The target was a helix-turn-helix transcriptional regulator from Chryseobacterium, possibly a single domain of it.

Target sequence: MKNAGYIIKKMREDKNISQEELAHELNISQGKLSKIENGRLKPSLYFLVAVFNFFSLTISDLAEFLQNFQI

Starting antibody Fv, numbered sequentially along each chain: VH: EVQLLESGPGLVKPSQTLSLTCTVSGGSVSSSNVLWSWIRQHPGKGLEWIGYIFLETITNYNPSLKSRVAMSVDTSKNQFSLTLSSVTAADTAVYYCARAHFEIPDEIIWGQGTLVTVSS VL: DIQMTQSPSSLSASVGDRVTIACRASQSIDHDLNWYQQKPGKAPKLLIYAASNLASGVPSRFSGSGSGTDFTLTISSVRPEDFATYFCQQYDNDLWTFGQGTKVDIK

Folding the sequences together gives this model.
Amino acid sequence: MKNAGYIIKKMREDKNISQEELAHELNISQGKLSKIENGRLKPSLYFLVAVFNFFSLTISDLAEFLQNFQI
Amino acid sequence: EVQLLESGPGLVKPSQTLSLTCTVSGGSVSSSNVLWSWIRQHPGKGLEWIGYIFLETITNYNPSLKSRVAMSVDTSKNQFSLTLSSVTAADTAVYYCARAHFEIPDEIIWGQGTLVTVSS
Amino acid sequence: DIQMTQSPSSLSASVGDRVTIACRASQSIDHDLNWYQQKPGKAPKLLIYAASNLASGVPSRFSGSGSGTDFTLTISSVRPEDFATYFCQQYDNDLWTFGQGTKVDIK
Repeated sequence: MKNAGYIIKKMREDKNISQEELAHELNISQGKLSKIENGRLKPSLYFLVAVFNFFSLTISDLAEFLQNFQI
Repeated sequence: EVQLLESGPGLVKPSQTLSLTCTVSGGSVSSSNVLWSWIRQHPGKGLEWIGYIFLETITNYNPSLKSRVAMSVDTSKNQFSLTLSSVTAADTAVYYCARAHFEIPDEIIWGQGTLVTVSS
Repeated sequence: DIQMTQSPSSLSASVGDRVTIACRASQSIDHDLNWYQQKPGKAPKLLIYAASNLASGVPSRFSGSGSGTDFTLTISSVRPEDFATYFCQQYDNDLWTFGQGTKVDIK
């Protein structure tokens, strides 16, 4: 499954971080994060920047992500 | 500091294409941690977001305007631009350019605004 | 589309009054809300970001509160220079939308 939410979920799980912990770090509700990871809510650009900053990913990584997921 | 200045025609006839340019001074249009936006304000009404351009090529437009809007960056002139095709009187507004910073959330910079009137 | 509704559309206040302006979102936007002040002939000026954070250089008499769908801008003691129109704006998704504005007249 190659949606944006699935990739975000994999980034989080690879670091052994719970949805509750990541939602807290991003200052969003756990429900919103769950909807994004499940593909029920489209992530905003500000959300994606916050996620990429949290995981220490670069602007180049974000640009590639956006091109692949039509945001 | 960074300043933004809109330029373009004050009067455009119906059905023509409106073209506006935002000149950036005291900073670079190529900065990778900012969004370059256009917002308009209709006479006696509220603000309407038109769209943004990110990293010179990634655009996102208001769906109500998407079929008529294009944005671009000219790094050689340190400018970003808006075109709006097939204008009508409903496109009469003050047009603002703006810069929003991802990492410094209260660092938003607005241009002074330029009035565009669409009239025969 | 997330609709932002402000109330009241206008109000009058005396110097020293406490003023509150409400903003309601048509769906939850968590804390993704800015407040702007706009004076005639000028671009909007950011007052509050992320619902409750005071922007740099903004007087402490301004404050913001709320989360989810209901938000409030408060001016604790209105001064003559606070005569302006105030807008809320959401950035929870990539279609940024603004409230219709609240005009504050100072007597």

All structures and outcomes described here are computed predictions, and none has been tested by experiment.

Light-chain Asn93Thr likely left complex formation unaffected, and the starting Fv remained the working design. Asn93, in CDR-L3, only grazed Ser44 in a target loop, and threonine did the same. One small polar side chain apparently served as well as another at this marginal contact.

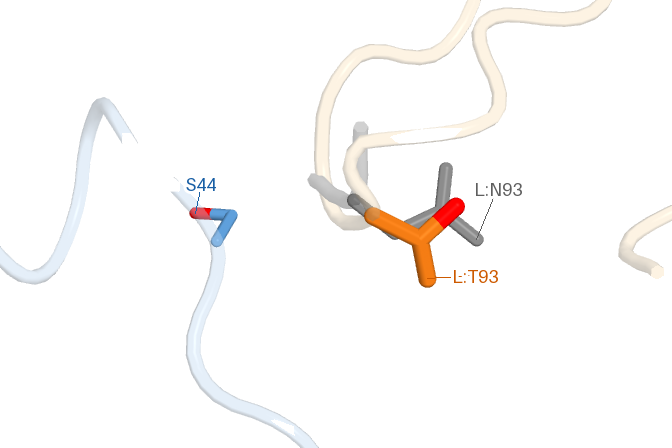
Light-chain Asn93Thr beside target Ser44, with the old side chain in gray, the new one in orange and target residues in blue. Dashes in these pictures mark polar contacts in a single prediction; the text follows the consensus of the predictions, so the two can differ.

The light-chain His31Arg mutant was predicted to associate about as readily as the working design and was not retained. Histidine and arginine at this CDR-L1 position both merely brushed target Asn27, so the longer, positively charged side chain found no new partner.

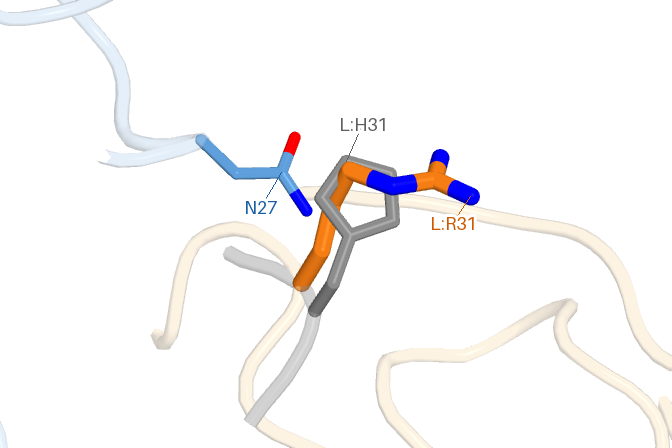
Light-chain His31Arg near target Asn27.

In the light-chain Asp92Glu mutant, predicted recognition of the target was poorer. Asp92, in CDR-L3, formed a salt bridge with Lys32 on a target helix. Glutamate kept the charge but lost the bridge, lying instead against target Leu41, while light-chain Asp94 gained packing against target Leu45. A flexible, charged side chain beside a leucine was probably poor compensation for the ion pair. Aspartate was kept.

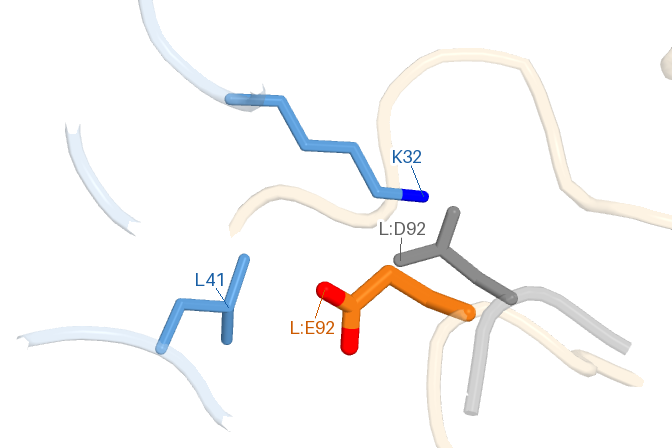
Light-chain Asp92Glu with target Lys32 and Leu41.

Light-chain Asp94Met was predicted to disfavor complex formation strongly and was set aside. Asp94, in CDR-L3, rested against target Ser44 and hydrogen-bonded to the backbone of target Leu45. The mutant could not be placed on the target with confidence, so its contacts were unknown. Methionine cannot match a carboxylate as an acceptor for a backbone amide, which suggested that this bond helped anchor the loop.

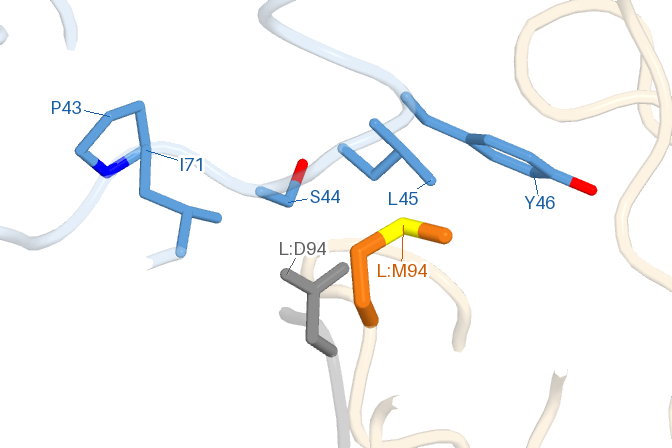
Light-chain Asp94Met laid onto the earlier design's pose, with target Pro43, Ser44, Leu45 and Tyr46.

The light-chain Asn93His mutant was expected to associate less readily than the working design, so asparagine stayed. The faint contact with target Ser44 disappeared, and histidine made no stable replacement. So small a loss hardly explained the result. Since threonine had been tolerated, the bulkier ring may have sat awkwardly between the interacting light-chain residues 92 and 94.

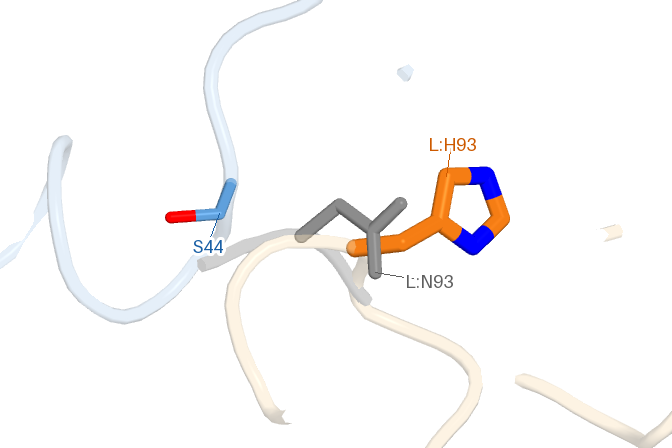
Light-chain Asn93His beside target Ser44.

In the heavy-chain Leu55Ile mutant, modelled recognition was essentially intact. Leu55, in CDR-H2, lay against Ile59 and Ala63 on a target helix. Isoleucine, which branches closer to the backbone, kept the contact with Ala63 but not with Ile59. This nonpolar patch seemed to accept either shape, and leucine was left in place.

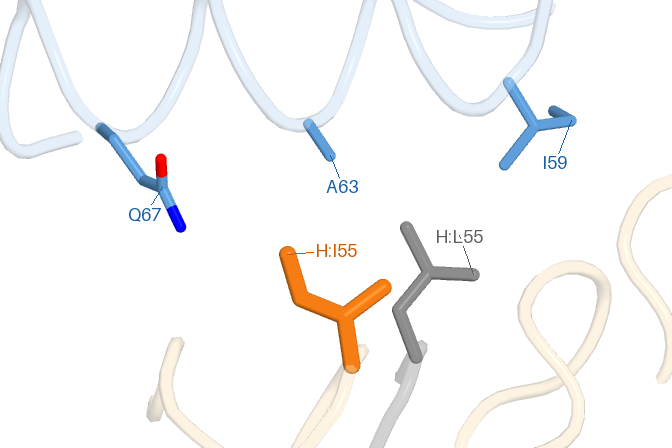
Heavy-chain Leu55Ile with target Ile59, Ala63 and Gln67.

Heavy-chain Leu35Lys likely disfavored complex formation by a wide margin and was discarded. Leu35, in CDR-H1, packed against the ring of target Tyr46, whereas the mutant yielded no reliable binding geometry. Burying a charge in a nonpolar contact is usually costly, and that may have been the penalty here.

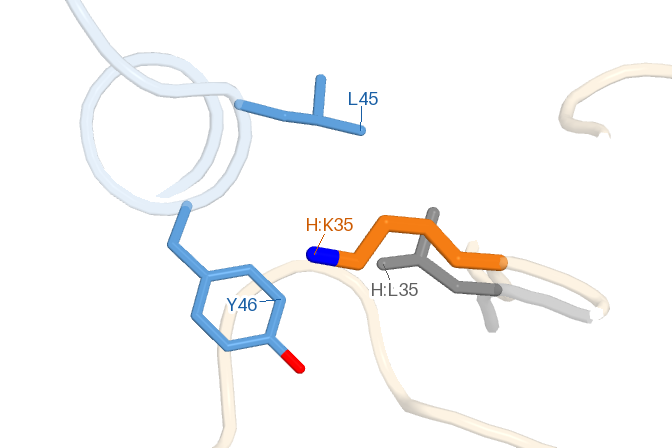
Heavy-chain Leu35Lys laid onto the earlier design's pose, with target Leu45 and Tyr46.

The heavy-chain Leu35Tyr mutant was predicted to associate less readily than the working design, which again kept its leucine. The packing of leucine against target Tyr46 gave way to an uncertain arrangement of the complex. Taken with the lysine result, this suggested a site suited to a moderately sized aliphatic group, with little tolerance for longer side chains bearing polar tips.

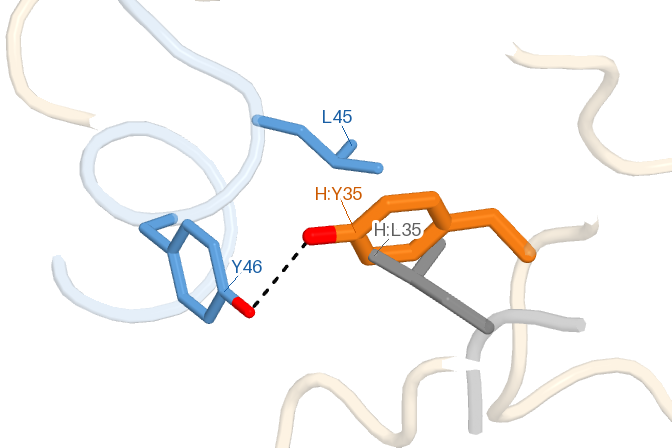
Heavy-chain Leu35Tyr with target Leu45 and Tyr46.

In the heavy-chain Phe102Leu mutant, predicted recognition was better, and it became the working design. Phe102, in CDR-H3, nestled against Leu45, Tyr46 and Val49 on a target helix, and leucine reached the same residues. The contacts alone therefore did not account for the gain. The smaller, branched side chain may have fitted this hydrophobic surface more comfortably than a flat ring.

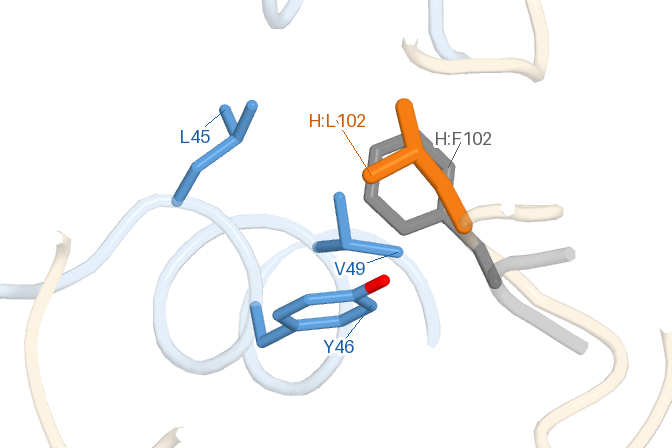
Heavy-chain Phe102Leu against target Leu45, Tyr46 and Val49.

Heavy-chain Asn33Tyr likely favored complex formation and was carried forward alongside heavy-chain Leu102. Asn33, in CDR-H1, had made no consistent contact with the target. Tyrosine reached target Val49 and Ile59, packing against both and hydrogen-bonding to the Ile59 backbone, although heavy-chain Leu35 lost a contact with target Leu45. The benefit probably came from covering nonpolar surface that the short, polar asparagine had left unused.

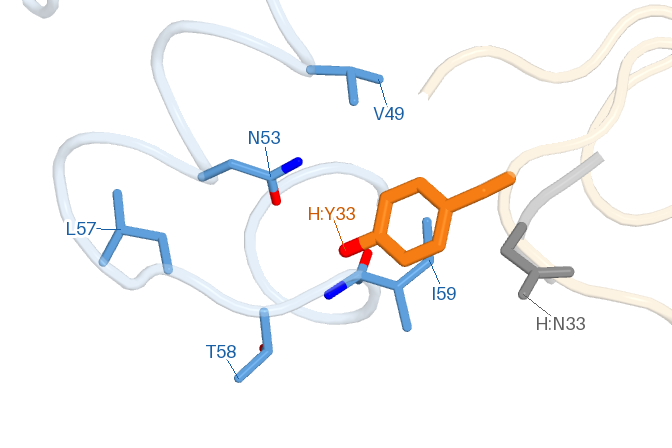
Heavy-chain Asn33Tyr with target Val49, Asn53, Leu57, Thr58 and Ile59.

Light-chain His31Arg, introduced this time into the updated working design, gave a mutant expected to associate about as readily as its parent. Neither side chain engaged the target steadily. As before, the position appeared peripheral to recognition, and histidine remained.

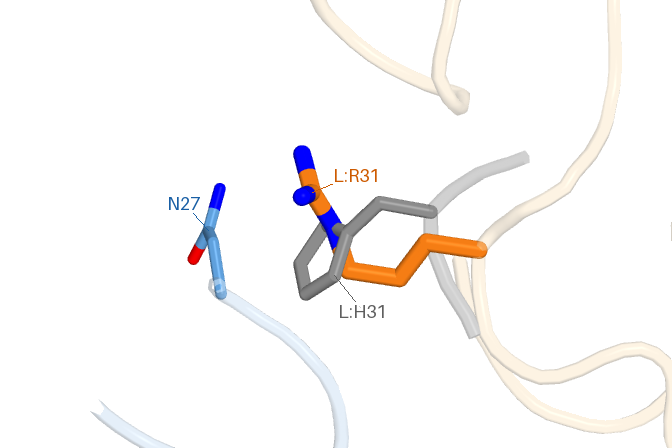
Light-chain His31Arg in the updated working design, near target Asn27.

In the light-chain Asp92Tyr mutant, modelled recognition was better, and the mutation joined the working design. Tyrosine gave up the salt bridge with target Lys32 and instead packed against both that lysine and target Leu41. Nearby, target Lys42 gained a hydrogen bond with heavy-chain Asn60, as well as packing and a salt bridge with light-chain Asp94. Light-chain Tyr91 lost its contact with target Tyr46.

Glutamate at this position had also traded the bridge for contact with target Leu41, yet had fared worse. The difference plausibly lay in the aromatic ring, which could cover both the leucine and the lysine's hydrocarbon stem, and in the accompanying engagement of target Lys42.

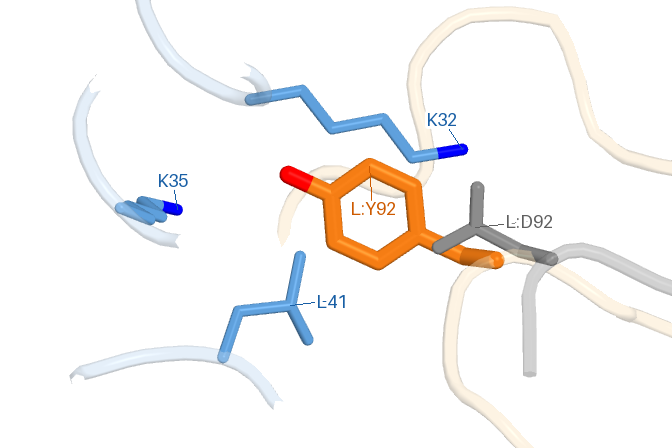
Light-chain Asp92Tyr with target Lys32, Lys35 and Leu41.

Heavy-chain Tyr52Asp likely disfavored complex formation and was not adopted. Tyr52, in CDR-H2, leaned on target Leu45, with which the short, charged aspartate made no lasting contact. Target Lys42 also lost its interactions with heavy-chain Asn60 and light-chain Asp94. New packing of light-chain Tyr91 against target Tyr46, and of light-chain Asp94 against target Leu45, did not compensate. The ring thus seemed both to cover the leucine and to support the surrounding arrangement.

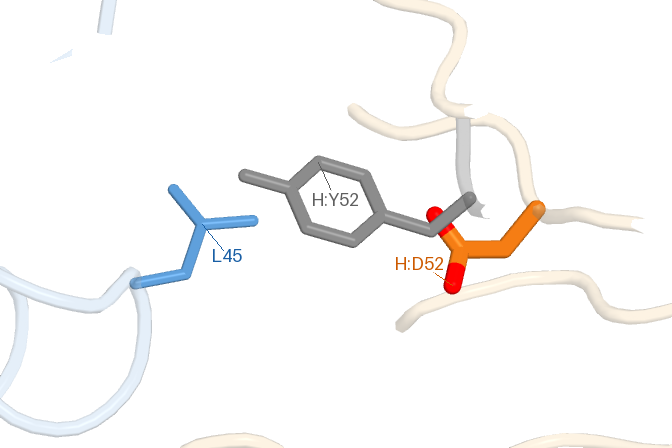
Heavy-chain Tyr52Asp beside target Leu45.

The light-chain Trp96Leu mutant was predicted to associate less readily than the working design, so tryptophan was retained. By this stage Trp96, in CDR-L3, only skimmed target Tyr46, and leucine had no persistent target contact. Heavy-chain Leu35 gained packing against Tyr46, but target Lys42 lost its hydrogen bond with heavy-chain Asn60 and its packing with light-chain Asp94. Position 96 typically lies where the two variable domains meet, so the large indole may have mattered mainly by bracing the binding site.

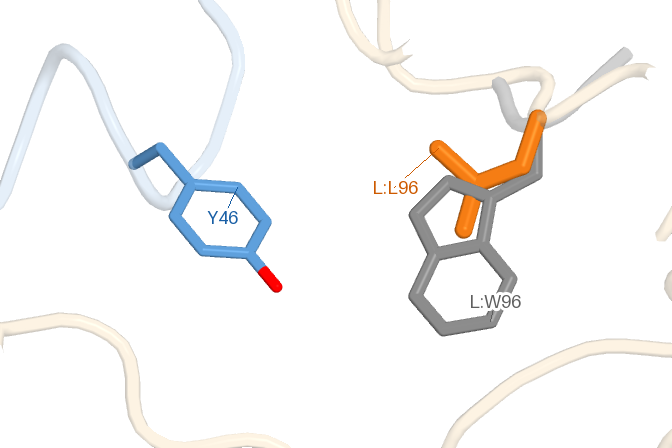
Light-chain Trp96Leu near target Tyr46.

In the heavy-chain Tyr33Met mutant, predicted recognition was intact, and tyrosine stayed. Both side chains packed against target Val49 and Ile59. The backbone hydrogen bond first seen with tyrosine was no longer evident in the working design, and methionine has no hydroxyl to form it. Nonpolar reach therefore seemed more important here than aromaticity or hydrogen bonding.

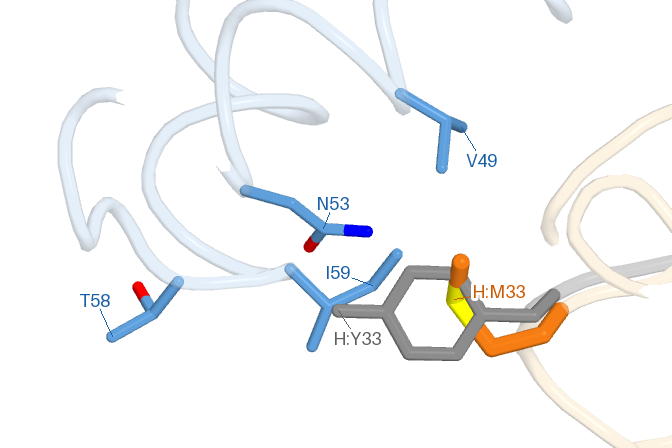
Heavy-chain Tyr33Met with target Val49, Asn53, Thr58 and Ile59.

Heavy-chain Glu103Ile was predicted to disfavor complex formation strongly and was not kept. Glu103, in CDR-H3, lay along target Val49 and hydrogen-bonded to Asn53 on the same helix. Isoleucine preserved the packing but could not make the bond. The size of the penalty suggested that a polar partner for Asn53 was important, although β-branching might also have disturbed the antibody loop.

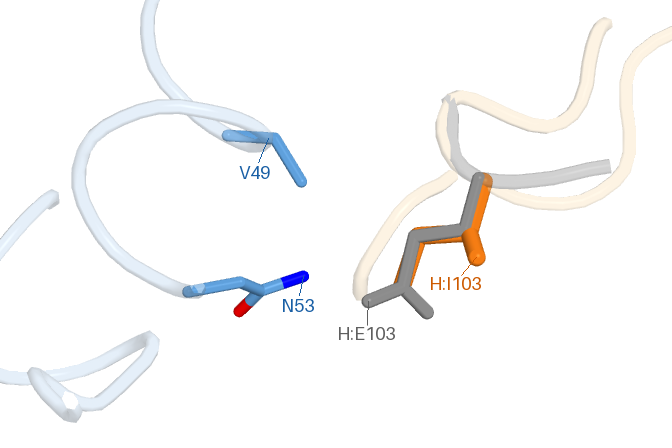
Heavy-chain Glu103Ile with target Val49 and Asn53.

The best design overall combined heavy-chain Asn33Tyr + Phe102Leu with light-chain Asp92Tyr. It was predicted to recognize the target far better than the starting Fv, with a confidently modelled interface.

Final sequence: VH: EVQLLESGPGLVKPSQTLSLTCTVSGGSVSSSYVLWSWIRQHPGKGLEWIGYIFLETITNYNPSLKSRVAMSVDTSKNQFSLTLSSVTAADTAVYYCARAHLEIPDEIIWGQGTLVTVSS VL: DIQMTQSPSSLSASVGDRVTIACRASQSIDHDLNWYQQKPGKAPKLLIYAASNLASGVPSRFSGSGSGTDFTLTISSVRPEDFATYFCQQYYNDLWTFGQGTKVDIK

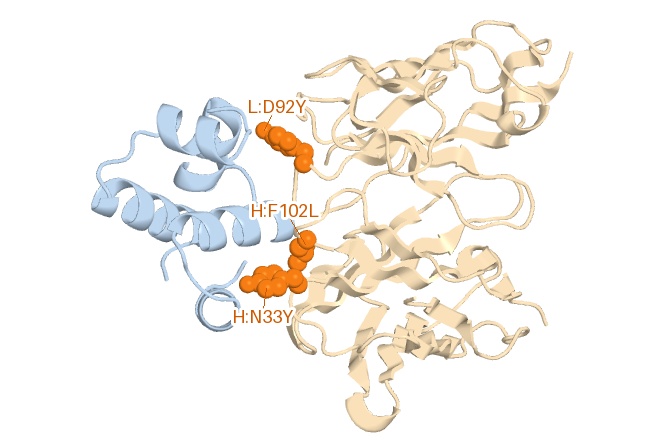
The whole final complex, with the target in pale blue, the antibody in pale orange and the side chains that differ from the start as orange spheres.

The predictions favored a binder that covered the target's hydrophobic helical surface with well-fitted nonpolar side chains. Target Leu45, Tyr46 and Val49 suited leucine better than phenylalanine at heavy-chain 102, with tyrosine at heavy-chain 52 also covering Leu45. Target Val49 and Ile59 called for a long, largely nonpolar residue at heavy-chain 33, either tyrosine or methionine. Leucine was preferred at heavy-chain 35, and leucine or isoleucine served at heavy-chain 55, beside target Ala63. Heavy-chain Phe54 and Ile58 extended the cover to target Leu66, though neither was varied.

Around this surface, the models favored particular polar partners: heavy-chain Glu103 for target Asn53, and light-chain Asp94 for the target Leu45 backbone and Lys42, which heavy-chain Asn60 also engaged. Target Lys32 and Leu41 were best met by tyrosine at light-chain 92, while light-chain Asp32 still paired with the lysine and light-chain Asp30 bonded to target Ser29. Light-chain 31 tolerated histidine or arginine, and light-chain 93 asparagine or threonine.

The largest predicted losses came from replacing light-chain Asp94 or heavy-chain Glu103 with a hydrophobic residue, or from placing lysine at heavy-chain 35. The predictions also argued against tyrosine at heavy-chain 35, aspartate at heavy-chain 52, glutamate at light-chain 92, histidine at light-chain 93, and shrinking light-chain Trp96 to leucine, however slight its direct contact with the target.